# Mutating a minibinder against a Kocuria SLH domain-containing protein

The target is an SLH domain-containing protein from Kocuria: MAAPLFKDVPDRTLYKSEIEWANKAGLLDGWRDGSFRPLTNISRCAMAAVFYRLSGEPYYVAPSTPSFPDAPVTHQFYKEIEWVRERGLLNGYTDGTFRPENNITRDATAALFYRAAGSPAHAAPFTSPFEDIRTTQQFYKEICWMAEKKAASDGKEVTISTGWADGTFRARSFTSRDAMAAFLFRFDKVV

The starting design is an 86-residue minibinder: SNDPSDPDSPAGIAARHQRYQEIFERQAALYRAAGAFASKIFADGGPNAPQERREPLLELLKRPNLSPEERRRLLEILQQNEQQQQ

A model of the two together, with the target as the first chain:
């Protein structure tokens, strides 16, 4: 059998092709030990870097004054954090913090992808498609958008996230690196 | 070759980057149009959550009547379930 690209992503790994695509596209790197760590949760600052990379890393000079007290100019991803803020993709919390080291939750992930699609016009359904999501819940519209079938560029239908087989979306759970690779792959087909 | 219809060619890659840049600039325009209200309209989370780093797992560990072995197994099951997303 051929050796896998990542030692922890053998042929039967869920989302193996999406993981390899995300790595080839320069979006998600592995570790020096040869691992991808598919089940590790991804941080908010890593997602800032992902979307900056997705845009082709355009020339950008970050401001000299930080927008967030917890993301100072010395932060490894300071430039990417300021860039995504200026794009309205990741905008910080209502208390003024960015929380760069926090893992991104699935509902915040839905909001990020919805914004990255340009906040398209979308009428949220009157009845929730998920057993654990109320229609009044934060990010309900974005969650529903992420779960709706979309036309891909090849004419096929794509859903960015379908949730779990038990009918749940699990809004407050963290998003893992393998799930993020799958979401990015599906998102790339619809934009 | 450098065929823009080939998504892996240099021209195809550049075309993809340009599409994302155009979409993200439209989102930036919405964000700027919100002005003083942008931090509320486009917030990444509600006002309550400096502690969202706490896993739902920790709430389950607060159940009375868990033996040490049950706690360990519940942690393993919940960690696997949290990692298997679709």

The binder's first helix lies across a largely hydrophobic target surface that includes F51, L54, W83, L89, A116 and F187. The loop after this helix meets a more polar area around target R44, N91, G92 and R115. All structures and binding effects here are computed rather than measured, and may be mistaken.

Each mutant is made from the running best, initially the starting design, and every mutation is in the binder.

## H17->S + D44->Y

Binder H17, in helix 1, rests against target S55 and G56. In the loop, binder D44 forms salt bridges with target R44 and R115 and hydrogen bonds with the backbone of N91 and G92.

Our model suggests that the pair greatly hinders recognition of the target. The mutant cannot be placed reliably and is discarded. Losing the aspartate's polar network is a plausible cause, although S17 may contribute.

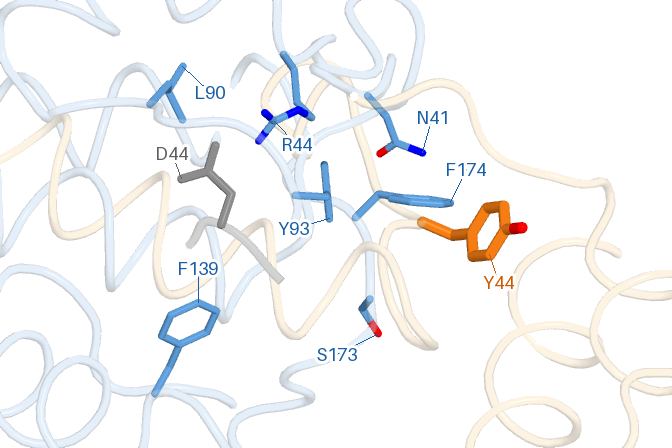
D44->Y laid onto the earlier pose near target R44, L90 and Y93, with the old side chain gray, the new one orange and target residues blue. Each close-up shows one of several predicted models, with close polar atoms joined by dashes; only those that persist from model to model count as bonds in the text.

## R53->Q + P68->D

Binder R53, in helix 2, and P68, in helix 3, make no lasting contact with the target. In simulations of the complex, this mutant binds about as favorably as the running best, and it is not kept. The new residues also stay clear of the target, which probably explains the indifference.

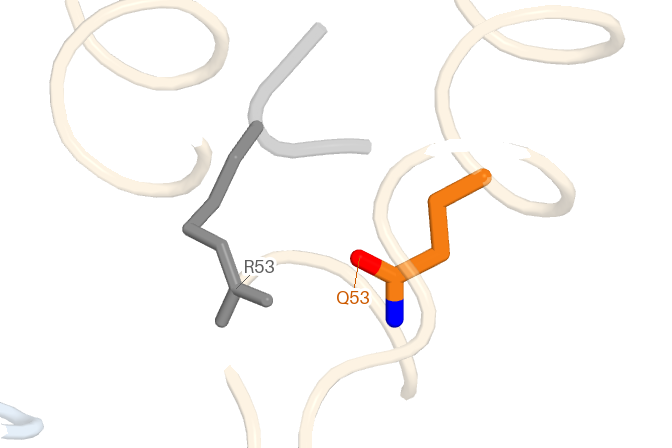
R53->Q, with the old binder laid onto the new pose and no target residue near enough to draw.

## Y20->Q

Binder Y20, in helix 1, nestles among target L54, F187, D188 and V191 and hydrogen bonds to D188. It would seem that Y20->Q leaves predicted affinity far lower. No dependable pose emerges, and tyrosine stays. Glutamine can form hydrogen bonds, but presumably cannot replace the ring's broad hydrophobic face.

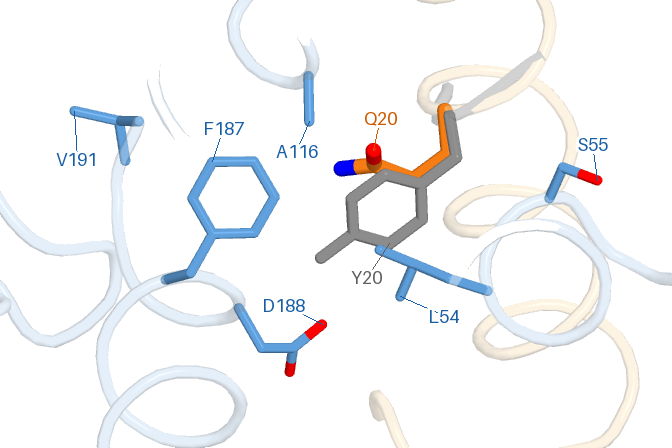
Y20->Q beside target L54, F187, D188 and V191.

## F24->L + L30->I

In helix 1, binder F24 sits among target F51, S55, W83, L89 and A116, while binder L30 only grazes target G118 and S119. The mutant's modelled grip on the target loosens, so neither mutation is kept.

The pose shifts, and L24 no longer reaches target F51 or S55, whereas I30 remains peripheral. A less completely filled pocket at position 24 is the likelier cause, though the pair does not isolate it.

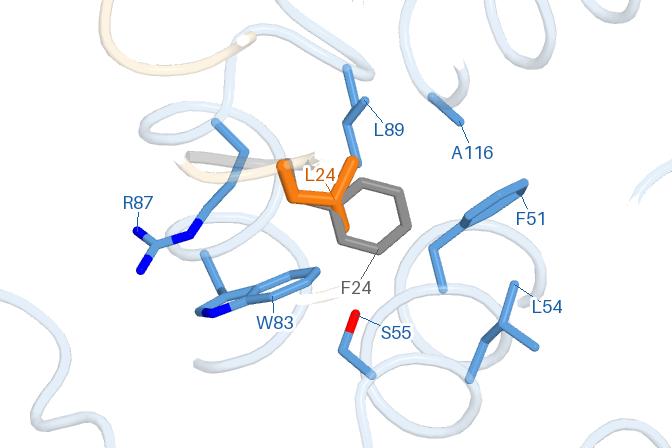
F24->L among target F51, S55, W83, L89 and A116.

## P50->L + K62->R

Binder P50 and K62 both lie in helix 2, without steady contact with the target. The computed verdict is an improved binder, and this mutant becomes the running best.

L50 brushes target T136, and R62 has no regular partner. The pose shifts, however: binder Q27 now meets target L89, binder R73 hydrogen bonds to the backbone of target G118, and binder E76 touches target A121. The benefit may come from this repositioning, but cannot be assigned to either mutation alone.

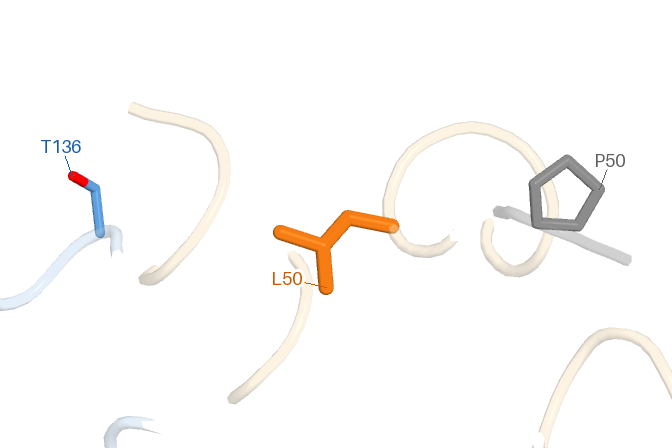
P50->L near target T136, with the old binder laid onto the new pose.

## Q27->F

Binder Q27, in helix 1, lies against target G88, L89 and R115 and hydrogen bonds to S119 and the G88 backbone. Q27->F is expected to improve binding and is carried forward.

The ring gives up those hydrogen bonds and settles on target G118 and S119. Meanwhile, target R87 loses binder A28 but gains contact with binder F24 and a salt bridge with binder E25. Glycine leaves the backbone exposed, which may suit a flat aromatic ring.

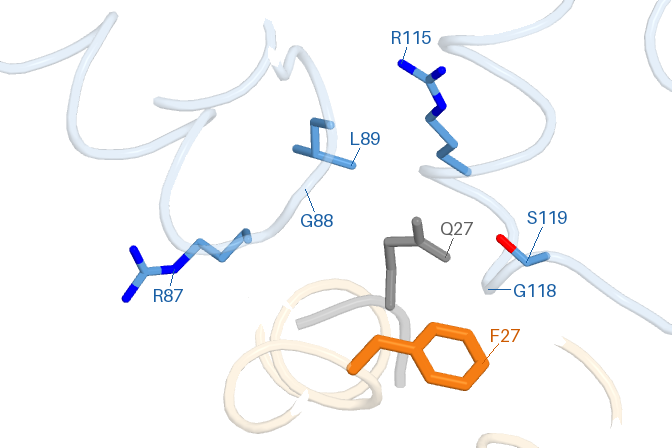
Q27->F with target R87, G88, R115, G118 and S119.

## R19->Y + A49->I

Binder R19, in helix 1, touches target V191 and hydrogen bonds to its backbone. Binder A49, in the loop, just reaches target T94. Our model suggests that these mutations severely hinder recognition, and both are dropped.

No convincing complex is found. Loss of the arginine's hydrogen bond or added bulk in the loop could be responsible.

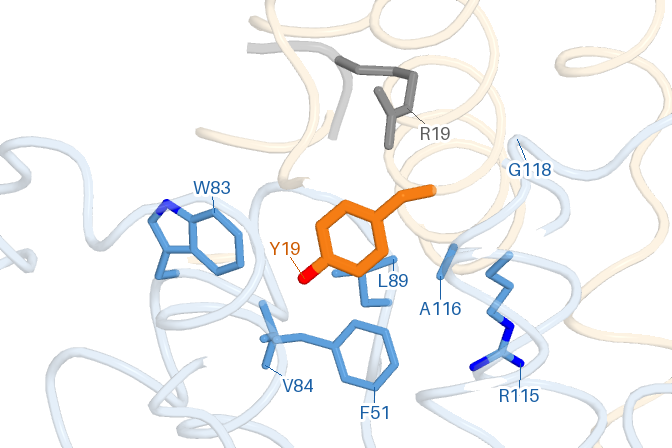
R19->Y laid onto the earlier pose, with target F51, W83, L89 and A116.

## R26->A + F27->L

In helix 1, binder R26 skims target A117 and G118, and binder F27 covers target G118 and S119. In simulations, the double mutant binds far less favorably than the running best, which stands.

A26 falls out of contact, while L27 lies instead against target R87, G88, L89 and R115. Binder E25 and Y31 lose their packing against target R87. Leucine may be a poor substitute for the flat ring, although removing R26 could also matter.

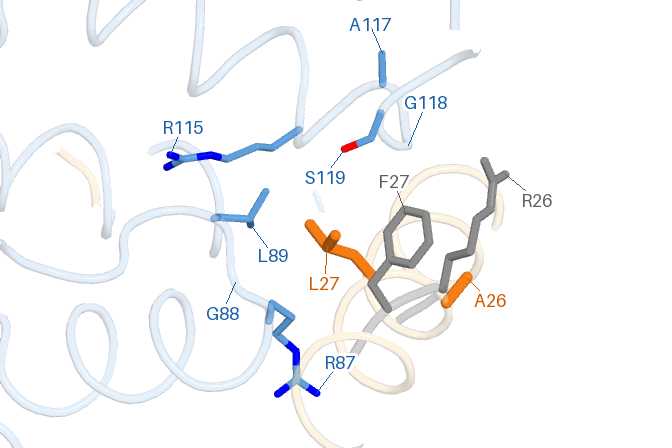
R26->A + F27->L near target R87, G88, A117, G118 and S119.

## K40->N

Binder K40, in the loop, hydrogen bonds to the backbone of target T94. K40->N appears to leave computed affinity much lower, so lysine is retained.

N40 has no persistent partner, and the backbone of binder G35 loses its hydrogen bond to target R85. The shorter, neutral side chain may alter how the whole loop sits, beyond the loss of its own bond.

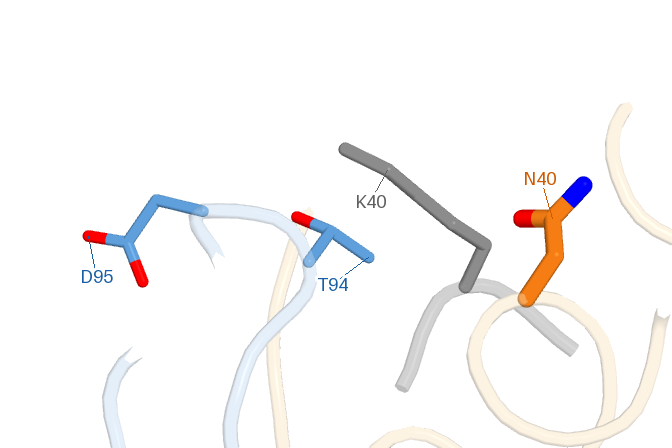
K40->N beside target T94 and D95.

## G45->Y

Binder G45, also in the loop, pairs backbone to backbone with target T94. With tyrosine here, the predicted grip loosens sharply, and the mutant is set aside.

The pose moves, the backbone hydrogen bond disappears, and Y45 finds no stable contact. Glycine permits conformations that other residues resist, and this loop may need one of them.

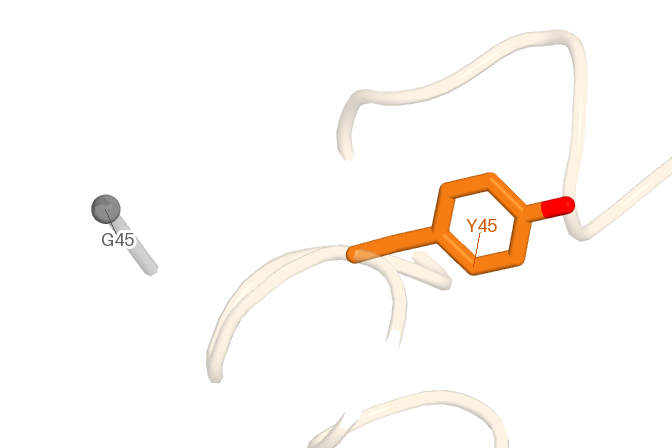
G45->Y, with the old binder laid onto the new pose and no target residue within drawing range.

## D44->W

The loop's D44 still bridges target R44 and R115 and bonds to the backbone of N91 and G92. The predicted verdict on D44->W is an impaired binder, so aspartate stays.

W44 touches only target Q138. Both aromatic replacements tried here remove a compact negative charge from between two arginines, and this single mutant suggests that bulk does not compensate.

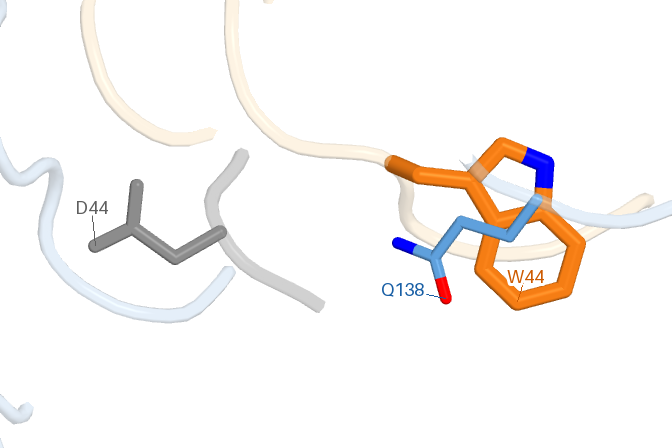
D44->W near target Q138, with the old binder laid onto the new pose.

## F27->V

Binder F27, which lies over target G118 and S119, now changes alone. F27->V is expected to weaken binding greatly and is not adopted.

V27 touches target G88 and G118 but misses S119, and binder F24, E25 and Y31 all lose packing against target R87. Together with the glutamine and leucine results, this suggests that the ring's shape and reach matter more than hydrophobicity alone.

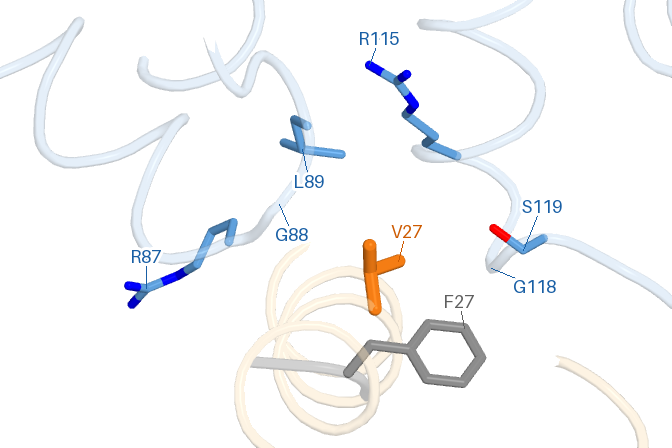
F27->V among target R87, G88, G118 and S119.

## H17->Q + S39->A

Binder H17 contacts target S55 and G56 from helix 1, and binder S39 contacts target G92 from the loop. Our model suggests that the pair hinders recognition, leaving the running best unchanged.

Q17 keeps the histidine's partners, but A39 disengages, and the salt bridge from binder E25 to target R87 is lost. These losses may explain the decline, though either mutation could be behind them.

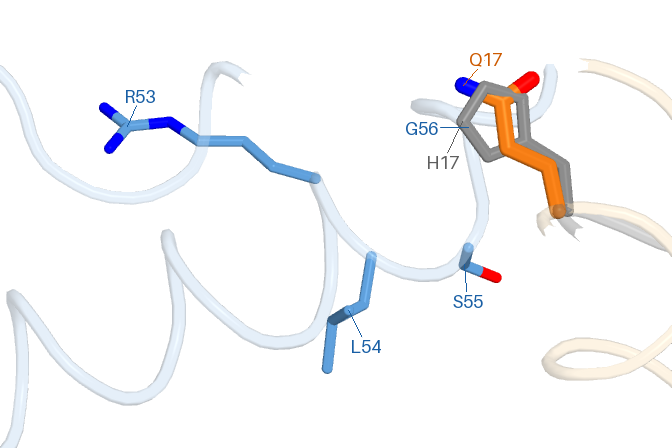
H17->Q beside target R53, L54, S55 and G56.

## Y31->E

Binder Y31, in helix 1, leans on target R87 and G88. In simulations, the Y31->E mutant binds much less favorably than the running best and is rejected.

E31 retains only target G88, and backbone hydrogen bonds from binder G35, G45 and P47 to the target vanish. Glutamate might seem a natural partner for an arginine, but no salt bridge appears. The ring's packing probably helps position the loop that follows.

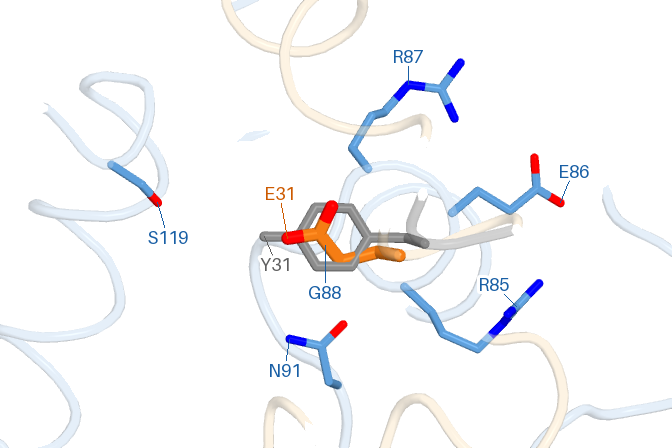
Y31->E near target R85, E86, R87 and G88.

## P56->L + Q80->E

Neither binder P56, in helix 2, nor Q80, in helix 3, touches the target consistently. It would seem that this pair leaves predicted affinity higher, and both mutations join the running best.

L56 remains off the interface, while E80 forms a salt bridge with target K141. This charge pairing is the most visible explanation, though L56 could help indirectly. Binder K40 loses its hydrogen bond to target T94, so that bond alone is unlikely to explain the K40->N result.

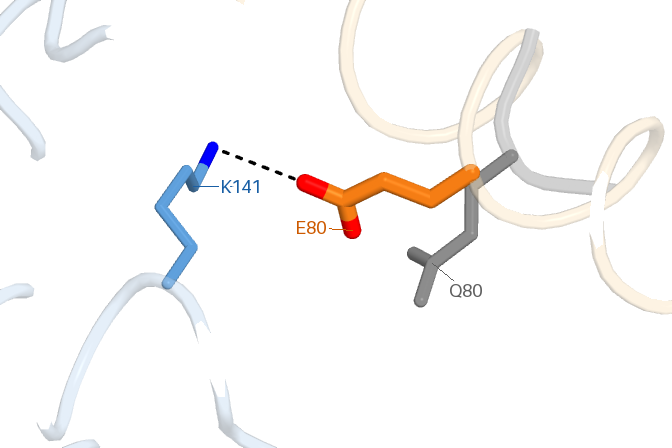
Q80->E beside target K141.

## F24->V

Binder F24 now contacts target F51, S55, W83, R87, L89 and A116 from helix 1. With valine in its place, the modelled grip loosens greatly, and phenylalanine stays.

V24 reaches only target W83 and L89. As with leucine earlier, a smaller side chain seems to leave the pocket underfilled, and here no second mutation clouds the comparison.

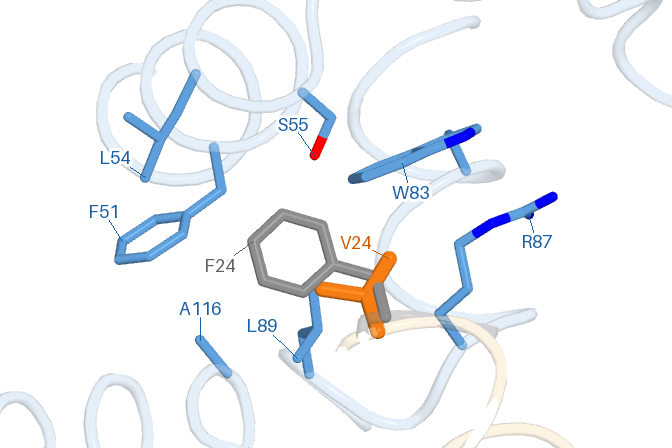
F24->V among target F51, S55, W83, R87, L89 and A116.

## Y31->R + P47->A

Binder Y31 rests on target R87 and G88, and in the loop the backbone of binder P47 hydrogen bonds to target T94. The computed verdict is a severely impaired binder, and neither mutation is kept.

With no trustworthy pose, contacts cannot explain the result. Arginine, like glutamate, removes the ring at position 31, while alanine may make the loop more flexible.

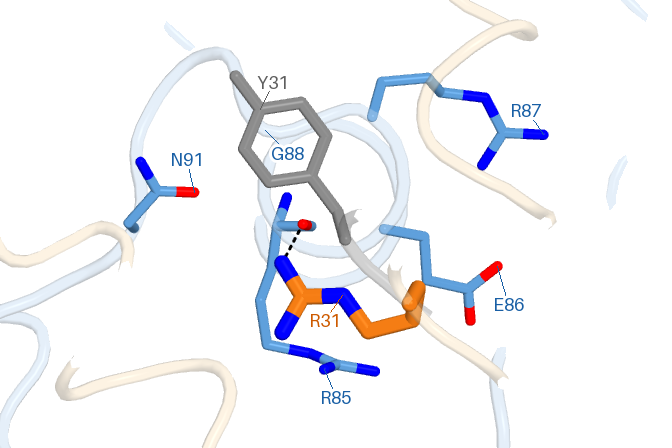
Y31->R near target R85, E86, R87, G88 and N91.

## The final design and the target's preferences

The overall best carries P50->L + K62->R, Q27->F and P56->L + Q80->E. It is predicted to bind far better than the starting design, with a confidently modelled interface.

Its sequence is: SNDPSDPDSPAGIAARHQRYQEIFERFAALYRAAGAFASKIFADGGPNALQERRELLLELLRRPNLSPEERRRLLEILQENEQQQQ

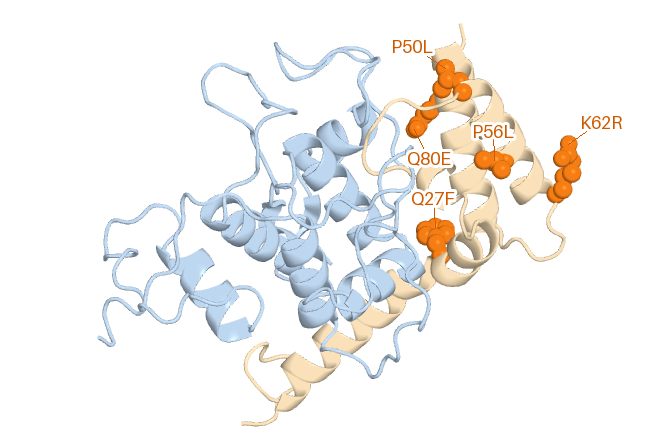
The final complex, with the target pale blue, the binder pale orange and side chains that differ from the start shown as orange spheres.

The predictions favor an aromatic face on helix 1. Binder Y20 packs beside target F187 and bonds to D188, binder F24 fills the pocket at target F51 and W83, binder F27 covers target G118 and S119, and binder Y31 rests on target R87 and G88.

In the binder's loop, they favor aspartate at 44 between target R44 and R115, glycine at 45 against target T94, and lysine at 40, whose role is less clear. Complementary charges accompany the best design, with binder E25 facing target R87 and binder E76 and E80 facing target K141. Leucines at 50 and 56, arginine at 62 and glutamate at 80 arrive in pairs of mutations, so their individual worth is unknown.

The predictions argue against exchanging the helix's rings for smaller aliphatic or polar side chains, and against placing bulky aromatics at loop positions 44 and 45.